Reshaping a nanobody against a tautomerase-like domain

The target is a tautomerase cis-CaaD-like domain-containing protein from Opisthokonta, possibly just one domain of it, and the binder is a 120-residue nanobody. All structures and binding outcomes here come from computation rather than measurement.

Target sequence: MSQSTVCITLYIFRGNPDFYFARHVLAYFTSPEDPGFHETVHAQHEDEGDPWKVDRIHRRVDWALSATYLSHVNVGAVKVWKGREMEPVNVVAATPVEGREKMSDWNCQTFILEGLQALVSEGIRRWSGMTLLKGS

Starting nanobody: QVQLQESGGGLVQPGGSLRLSCAASGSVSKFYSMGWYRQTPGNQRELVATIFPRGKPAYADSLKGRFTISRENAENTVYLQMNSLKPEDTAIYYCKYMRNGRIDLDDDYWGQGTQVTVSS

In silico complex, binder last:
């Protein structure tokens, strides 16, 4: 049984105005062993005060071409058994969002940070290899 | 659209105070950000202050403590309280209505501007 690598890249988008806390962040998952594997996960809501929703996109997107693109950073990778590439995606996507619209210091950035923290916790037990940059 | 009506500009002596108002009307959302920018001749508009939909203010670093932005919940109106005014605050002040949290460009709207002049 062979392994696949799931690479994780964060894309960061300017706020309007561009204060660091107003920036949007999403996670983009790819696999060199499966060129067709492209997954996007982020939290968003229609307007401030509305419930947060986990949004998932299951196709290739070149996020660097977005009008508000600021930067991106490769935060690491996980190794999974072939056919299980969605597992790290699902860990991040399972980050709780219910009720978070009531928390003034919680946003799409916090969603990503909590998701990556969960990924580290799960990866120690579930996958044979994981490399994530701490503090990103 | 969105139409923005600014008011409160004028002539004031150094050390004085002014309160600018901006009312948004038309196709407005209760959760958009509103803010103030200012412009002197030959320069780009610079951020002064913004208030985010839930009432969080943010200010340009250079304006520490002299200006306060606030929002009237029911009317999509924002205020800029300007205290301890200095001659270098002389500018045209523009209201801006803007949407945040989007990856793509959104509709931003500008007011016509109101002149603030600080002179002895």
């Amino acid at each position: 049984m062979s392994q696949s690598t799931v690479c994780i890249t964060l894309y960061i988008f300017r706020g309007n105005p561009d204060f660091y806390f107003a920036r949007h962040v999403l996670a983009y998952f790819t696999s060199p062993e499966d060129p067709g594997f492209h997954e996007t996960v982020h939290a968003q809501h229609e307007d401030e005060g509305d419930p947060w929703k986990v949004d998932r996109i299951h196709r290739r997107v070149d996020w660097a071409l977005s009008a508000t693109y600021l930067s991106h950073v490769n935060v690491g990778a996980v190794k999974v058994w072939k056919g299980r590439e969605m597992e790290p995606v699902n860990v991040v996507a399972a980050t709780p969002v219910e009720g978070r619209e009531k928390m003034s210091d919680w946003n799409c950035q916090t969603f990503i940070l909590e998701g990556l923290q969960a990924l580290v916790s799960e990866g120690i037990r579930r996958w044979s290899g994981m490399t994530l940059l701490k503090g990103s | 659209q969105v139409q923005l009506q600014e008011s409160g500009g004028g002539l004031v002596q150094p050390g004085g105070s002014l309160r600018l108002s901006c009312a948004a009307s038309g196709s407005v959302s209760k959760f958009y950000s509103m803010g103030w920018y200012r412009q002197t001749p030959g320069n780009q508009r610079e951020l002064v202050a913004t208030i985010f939909p839930r009432g969080k203010p943010a200010y340009a670093d250079s304006l520490k403590g002299r200006f306060t932005i606030s929002r009237e919940n029911a009317e999509n109106t924002v205020y800029l309280q300007m205290n301890s005014l200095k001659p270098e605050d002389t500018a045209i002040y523009y209201c801006k209505y803007m949407r945040n949290g989007r990856i793509d460009l959104d509709d931003d709207y500008w007011g016509q501007g109101t002149q603030v002049t600080v002179s002895s």

Numbering runs sequentially along each chain, not by an antibody scheme. In the starting design, the nanobody's CDR2 and framework L47 cover the target's P17, F19, F21 and A22. CDR3 hydrogen-bonds to target N16, forms salt bridges with E46 and D47, and reaches F13, H24 and W63. CDR1 lies beside target D47 and E48. This design is the current lead to begin with, and every substitution is in the nanobody.

What follows from R54→H, R102→N and I103→S? In CDR2, R54 touches target E48 and bonds to the E101 backbone. In CDR3, R102 pairs with target E46, while I103 rests against F13, H24 and W63.

Prediction: The variant is expected to hurt binding, and it has no reliable pose. Lost positive charge or lost hydrophobic bulk could be responsible, but the substitutions cannot be separated.

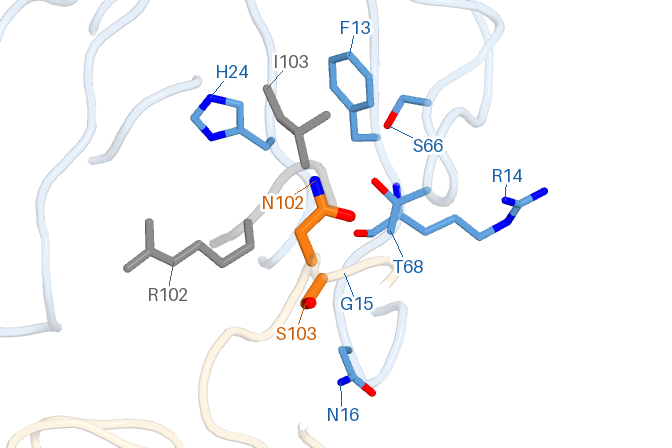
I103→S and R102→N overlaid on the earlier pose near target F13, H24 and S66, with old side chains gray, new ones orange and target residues blue. The close-ups each come from a single predicted structure, whose polar contacts are dashed; the description keeps to bonds found in a majority of the models.

How does P53→R with R99→N and N100→T fare? P53 in CDR2 leans on target E48. In CDR3, R99 forms salt bridges with target E46 and D47, and both R99 and N100 hydrogen-bond to N16.

Prediction: Together they are expected to hurt, leaving the binding position uncertain. Asparagine cannot form those salt bridges, and replacing proline may loosen CDR2, though neither cause is isolated.

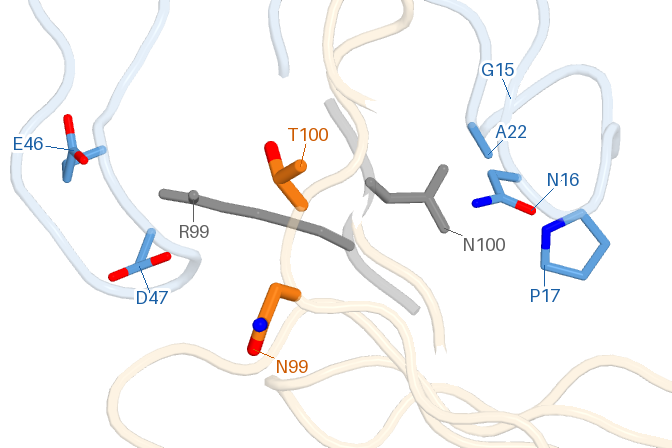
N100→T and R99→N overlaid on the earlier pose near target N16, E46 and D47.

What about Y32→N, N100→G and R102→K? Y32 in CDR1 grazes target D47, N100 bonds to the N16 backbone, and R102 pairs with E46.

Prediction: Little change is expected, and the current lead stays. N32 and G100 make no lasting contact, K102 only brushes target T68, and R99 loses its bond to N16. The original contacts of these side chains seem dispensable, at least in this combination.

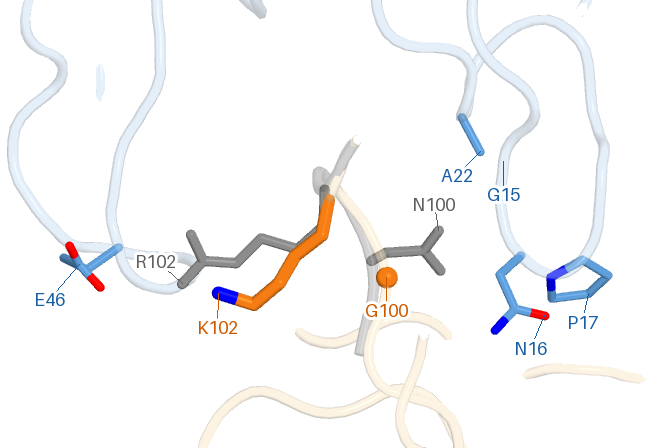
R102→K and N100→G beside target N16 and E46.

What does A58→V do alone? This CDR2 alanine sits against target F19.

Prediction: The substitution is expected to hurt, and no dependable pose emerges. Valine is also hydrophobic, but its branched side chain probably needs more room than the aromatic ring leaves.

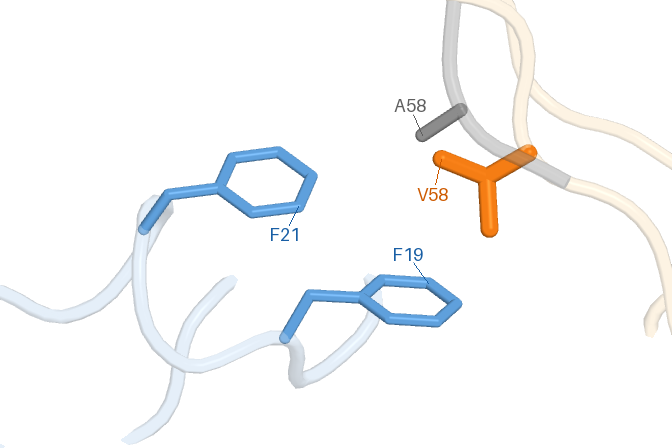
A58→V beside target F19 and F21.

What happens with S29→Y, M98→L and I103→Y? S29 in CDR1 has no stable contact, M98 in CDR3 lies against target N16 and P17, and I103 meets F13, H24 and W63.

Prediction: This set is expected to hurt badly, with no convincing placement. Tyrosine may be too bulky at 103, although the other substitutions could share the blame.

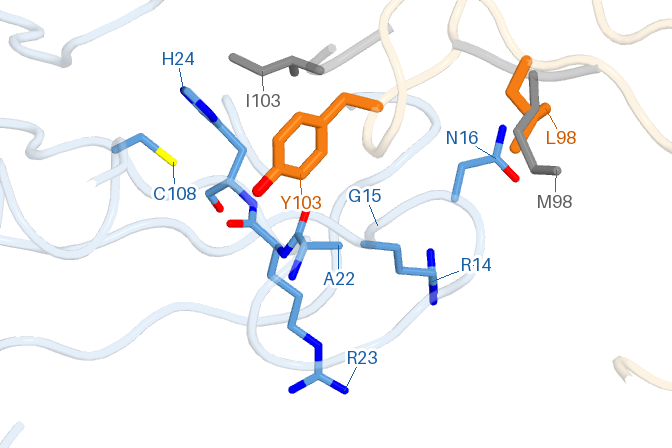
I103→Y and M98→L overlaid on the earlier pose near target N16, A22 and H24.

How do M98→V, D104→V and L105→D work together in CDR3? M98 touches target N16 and P17, D104 skims T68, and L105 rests on A67.

Prediction: They are expected to help, and this variant becomes the current lead. V98 keeps contact with target N16, while V104 and D105 hold no steady partner. In CDR1, K30 now meets target E48, and Y32 and S33 bond to the backbones of A22 and N16 respectively. Meanwhile F31, P53 and K56 lose their packing against target D47, E48 and F21. The gain may come from the loops settling differently, and no single substitution can claim it.

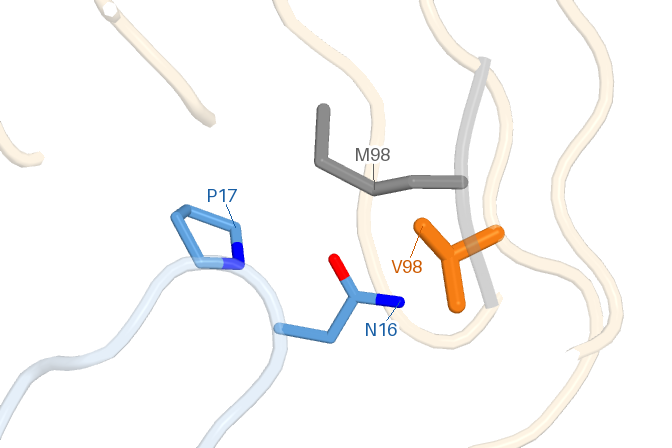
M98→V beside target N16 and P17.

What is the effect of F31→K? This CDR1 phenylalanine now only brushes target E48, in an acidic loop.

Prediction: Lysine is expected to hurt severely, and the pose becomes unreliable. So faint a contact does not explain the loss. The ring may help shape CDR1 in a way that a flexible, charged chain cannot.

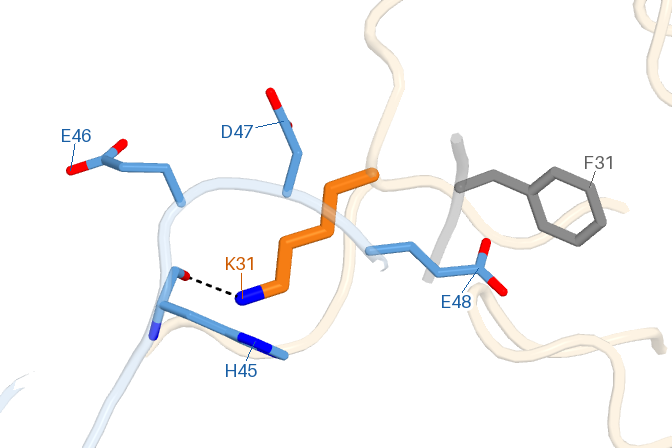
F31→K beside target E46, D47 and E48.

And S33→D? The CDR1 serine hydrogen-bonds to the backbone of target N16.

Prediction: This is expected to hurt greatly, with no well-defined complex. Aspartate is larger, costly to bury and normally unable to donate a hydrogen bond, so it probably fits poorly against that backbone.

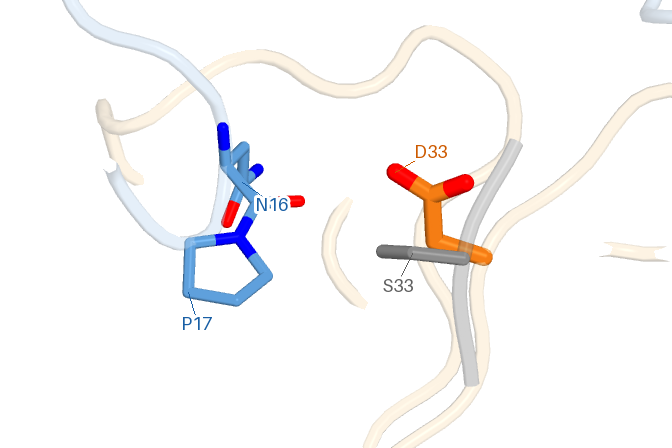
S33→D overlaid on the earlier pose near target N16 and P17.

What comes of R102→Y? The arginine forms a salt bridge with target E46.

Prediction: Binding is expected to stay about level, so the current lead is kept. Y102 settles against target H24. F31 gains a backbone bond to target D47, and P53 and K56 recover their contacts, but K30 leaves E48 and R99 loses its bridge to D47. These gains and losses may cancel.

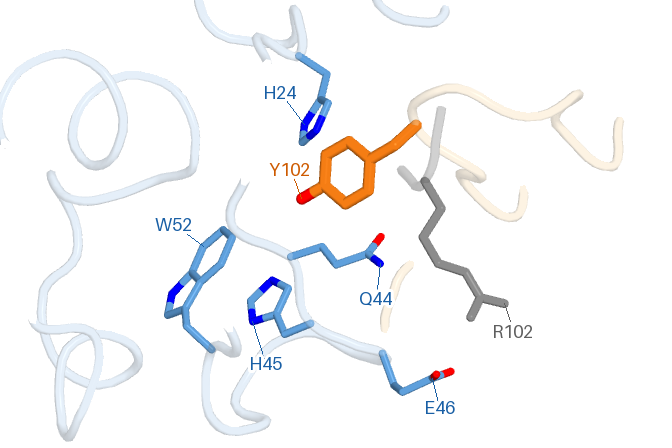
R102→Y beside target H24, Q44 and E46.

How does S33→T with F52→S and N100→S turn out? S33 bonds to target N16, F52 in CDR2 spans P17, F19, F21 and A22, and N100 lightly touches E46 and D47.

Prediction: The combination is expected to hurt a great deal, and it finds no trustworthy pose. Stripping the aromatic ring from a hydrophobic patch is a likely cause, though threonine may also crowd position 33.

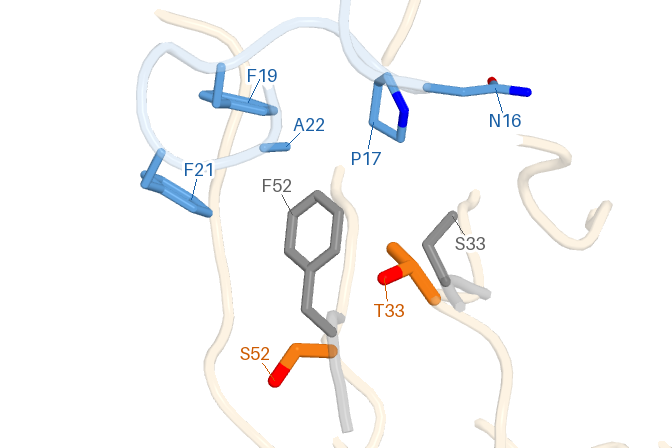
F52→S and S33→T overlaid on the earlier pose near target N16, P17, F19 and F21.

What if F52→S comes with Y59→H and R99→S? F52 covers the same patch, Y59 in CDR2 grazes target F19, and R99 pairs with D47.

Prediction: These too are expected to hurt heavily, leaving the placement unresolved. Both variants carrying S52 fare poorly, which points toward the ring, but that substitution is never tested alone.

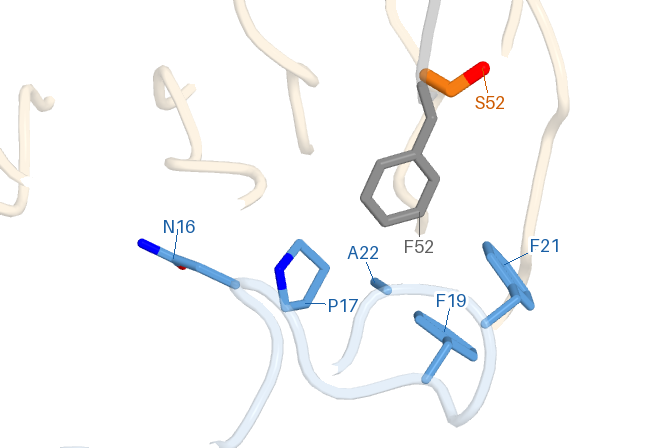
F52→S overlaid on the earlier pose near target P17, F19, F21 and A22.

What does Y32→L bring? The CDR1 tyrosine hydrogen-bonds to the backbone of target A22.

Prediction: Leucine is expected to help, and it joins V98, V104 and D105 in the current lead. L32 only skims target N16, but the backbones of K30 and F31 now bond to D47, and P53 returns to E48. The contact of K30 with target E48 and the bridge from R99 to D47 disappear. The smaller side chain may let CDR1 sit better against the acidic loop.

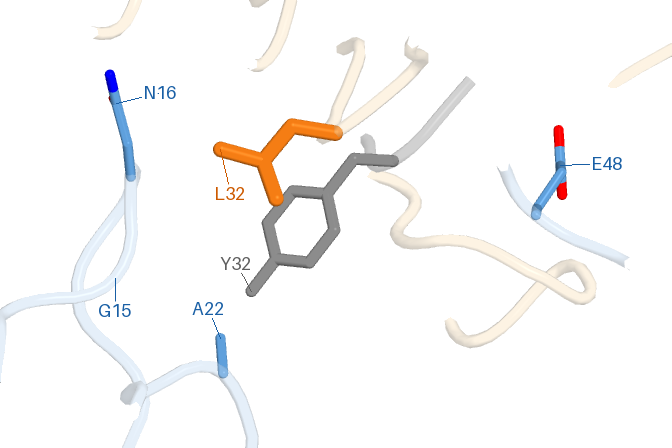
Y32→L beside target N16, A22 and E48.

How does F31→R fare in this setting? F31 now rests against target E48 and bonds to D47 through its backbone.

Prediction: Arginine is expected to hurt sharply, with no credible pose. As with lysine, nearby acids do not make up for the lost ring, which suggests that shape matters more than charge here.

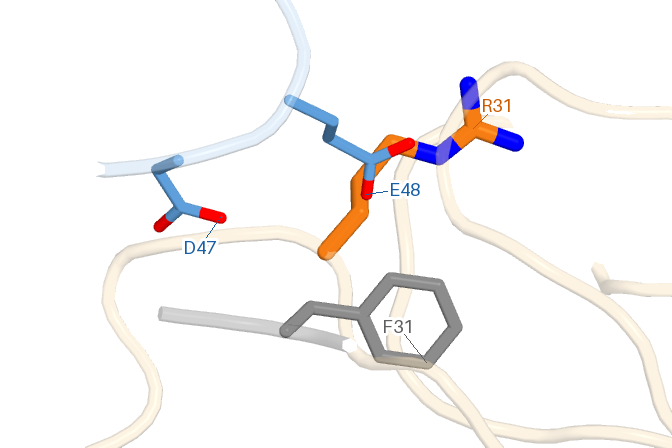
F31→R overlaid on the earlier pose near target D47 and E48.

What about R102→L? In the current lead, this arginine has no persistent target contact.

Prediction: No real difference is expected, and arginine stays. L102 touches target Q44 without evident benefit. Together with the lysine and tyrosine variants, this suggests a tolerant position.

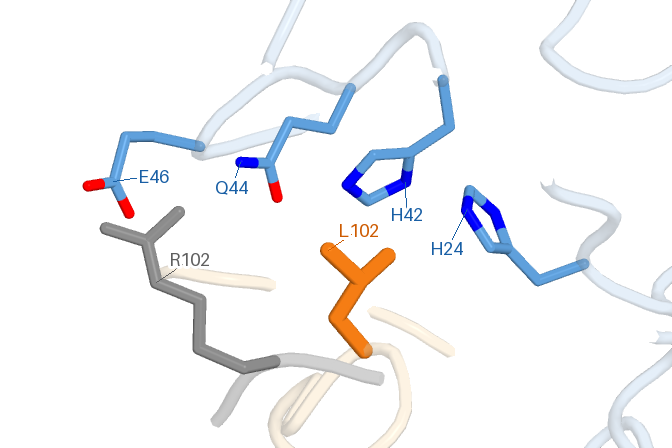
R102→L beside target H24, H42 and Q44.

What results from N100→R? This CDR3 asparagine now has no regular partner on the target.

Prediction: The substitution is expected to help, and the variant becomes the current lead. R100 forms a salt bridge with target E46 and bonds to the backbones of H45 and E46. K30 also meets target E46, while I103 leaves H24, touches I57 and gains a backbone bond to Q44. Arginine's reach, charge and hydrogen-bond donors probably suit this acidic loop.

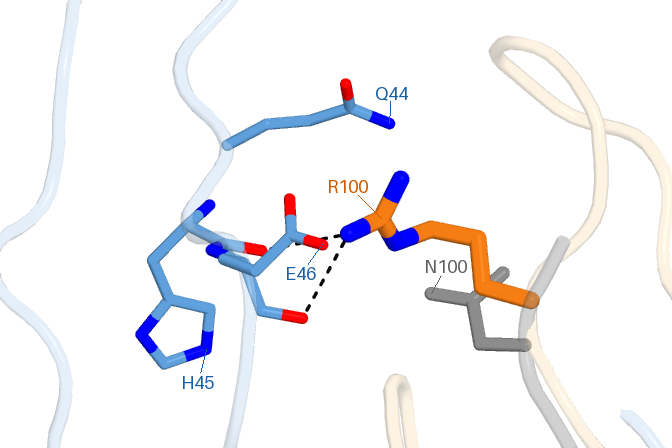
N100→R beside target Q44, H45 and E46.

That variant is the best overall, carrying Y32→L, M98→V, N100→R, D104→V and L105→D. It is predicted to bind far better than the starting design, with a confidently modelled interface.

Final nanobody: QVQLQESGGGLVQPGGSLRLSCAASGSVSKFLSMGWYRQTPGNQRELVATIFPRGKPAYADSLKGRFTISRENAENTVYLQMNSLKPEDTAIYYCKYVRRGRIVDDDDYWGQGTQVTVSS

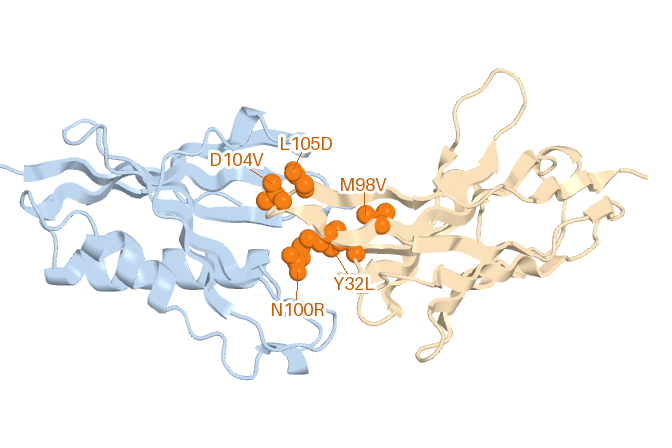
The final complex, with the target pale blue, the nanobody pale orange and side chains that differ from the start as orange spheres.

On the target's P17, F19, F21 and A22 patch, the predictions favor close hydrophobic cover from nanobody L47, T50 and an aromatic F52, with a small alanine at 58. Around target N16 they favor a small, neutral S33, a compact V98, and hydrogen bonds from K96, D106 and D108. Nanobody I103 and V104 supply aliphatic contact with target W63, reaching I57 and F13 respectively.

The target's acidic E46 to E48 loop is best met by arginine at nanobody position 100, backbone bonds from K30 and F31, and a salt bridge from framework R71, with leucine rather than tyrosine at 32. Position 102 is flexible, and its arginine ends up near the like-charged target R59. The predictions argue against lysine or arginine at 31, aspartate at 33, added bulk at 58 and, less certainly, serine at 52 or serine or tyrosine at 103.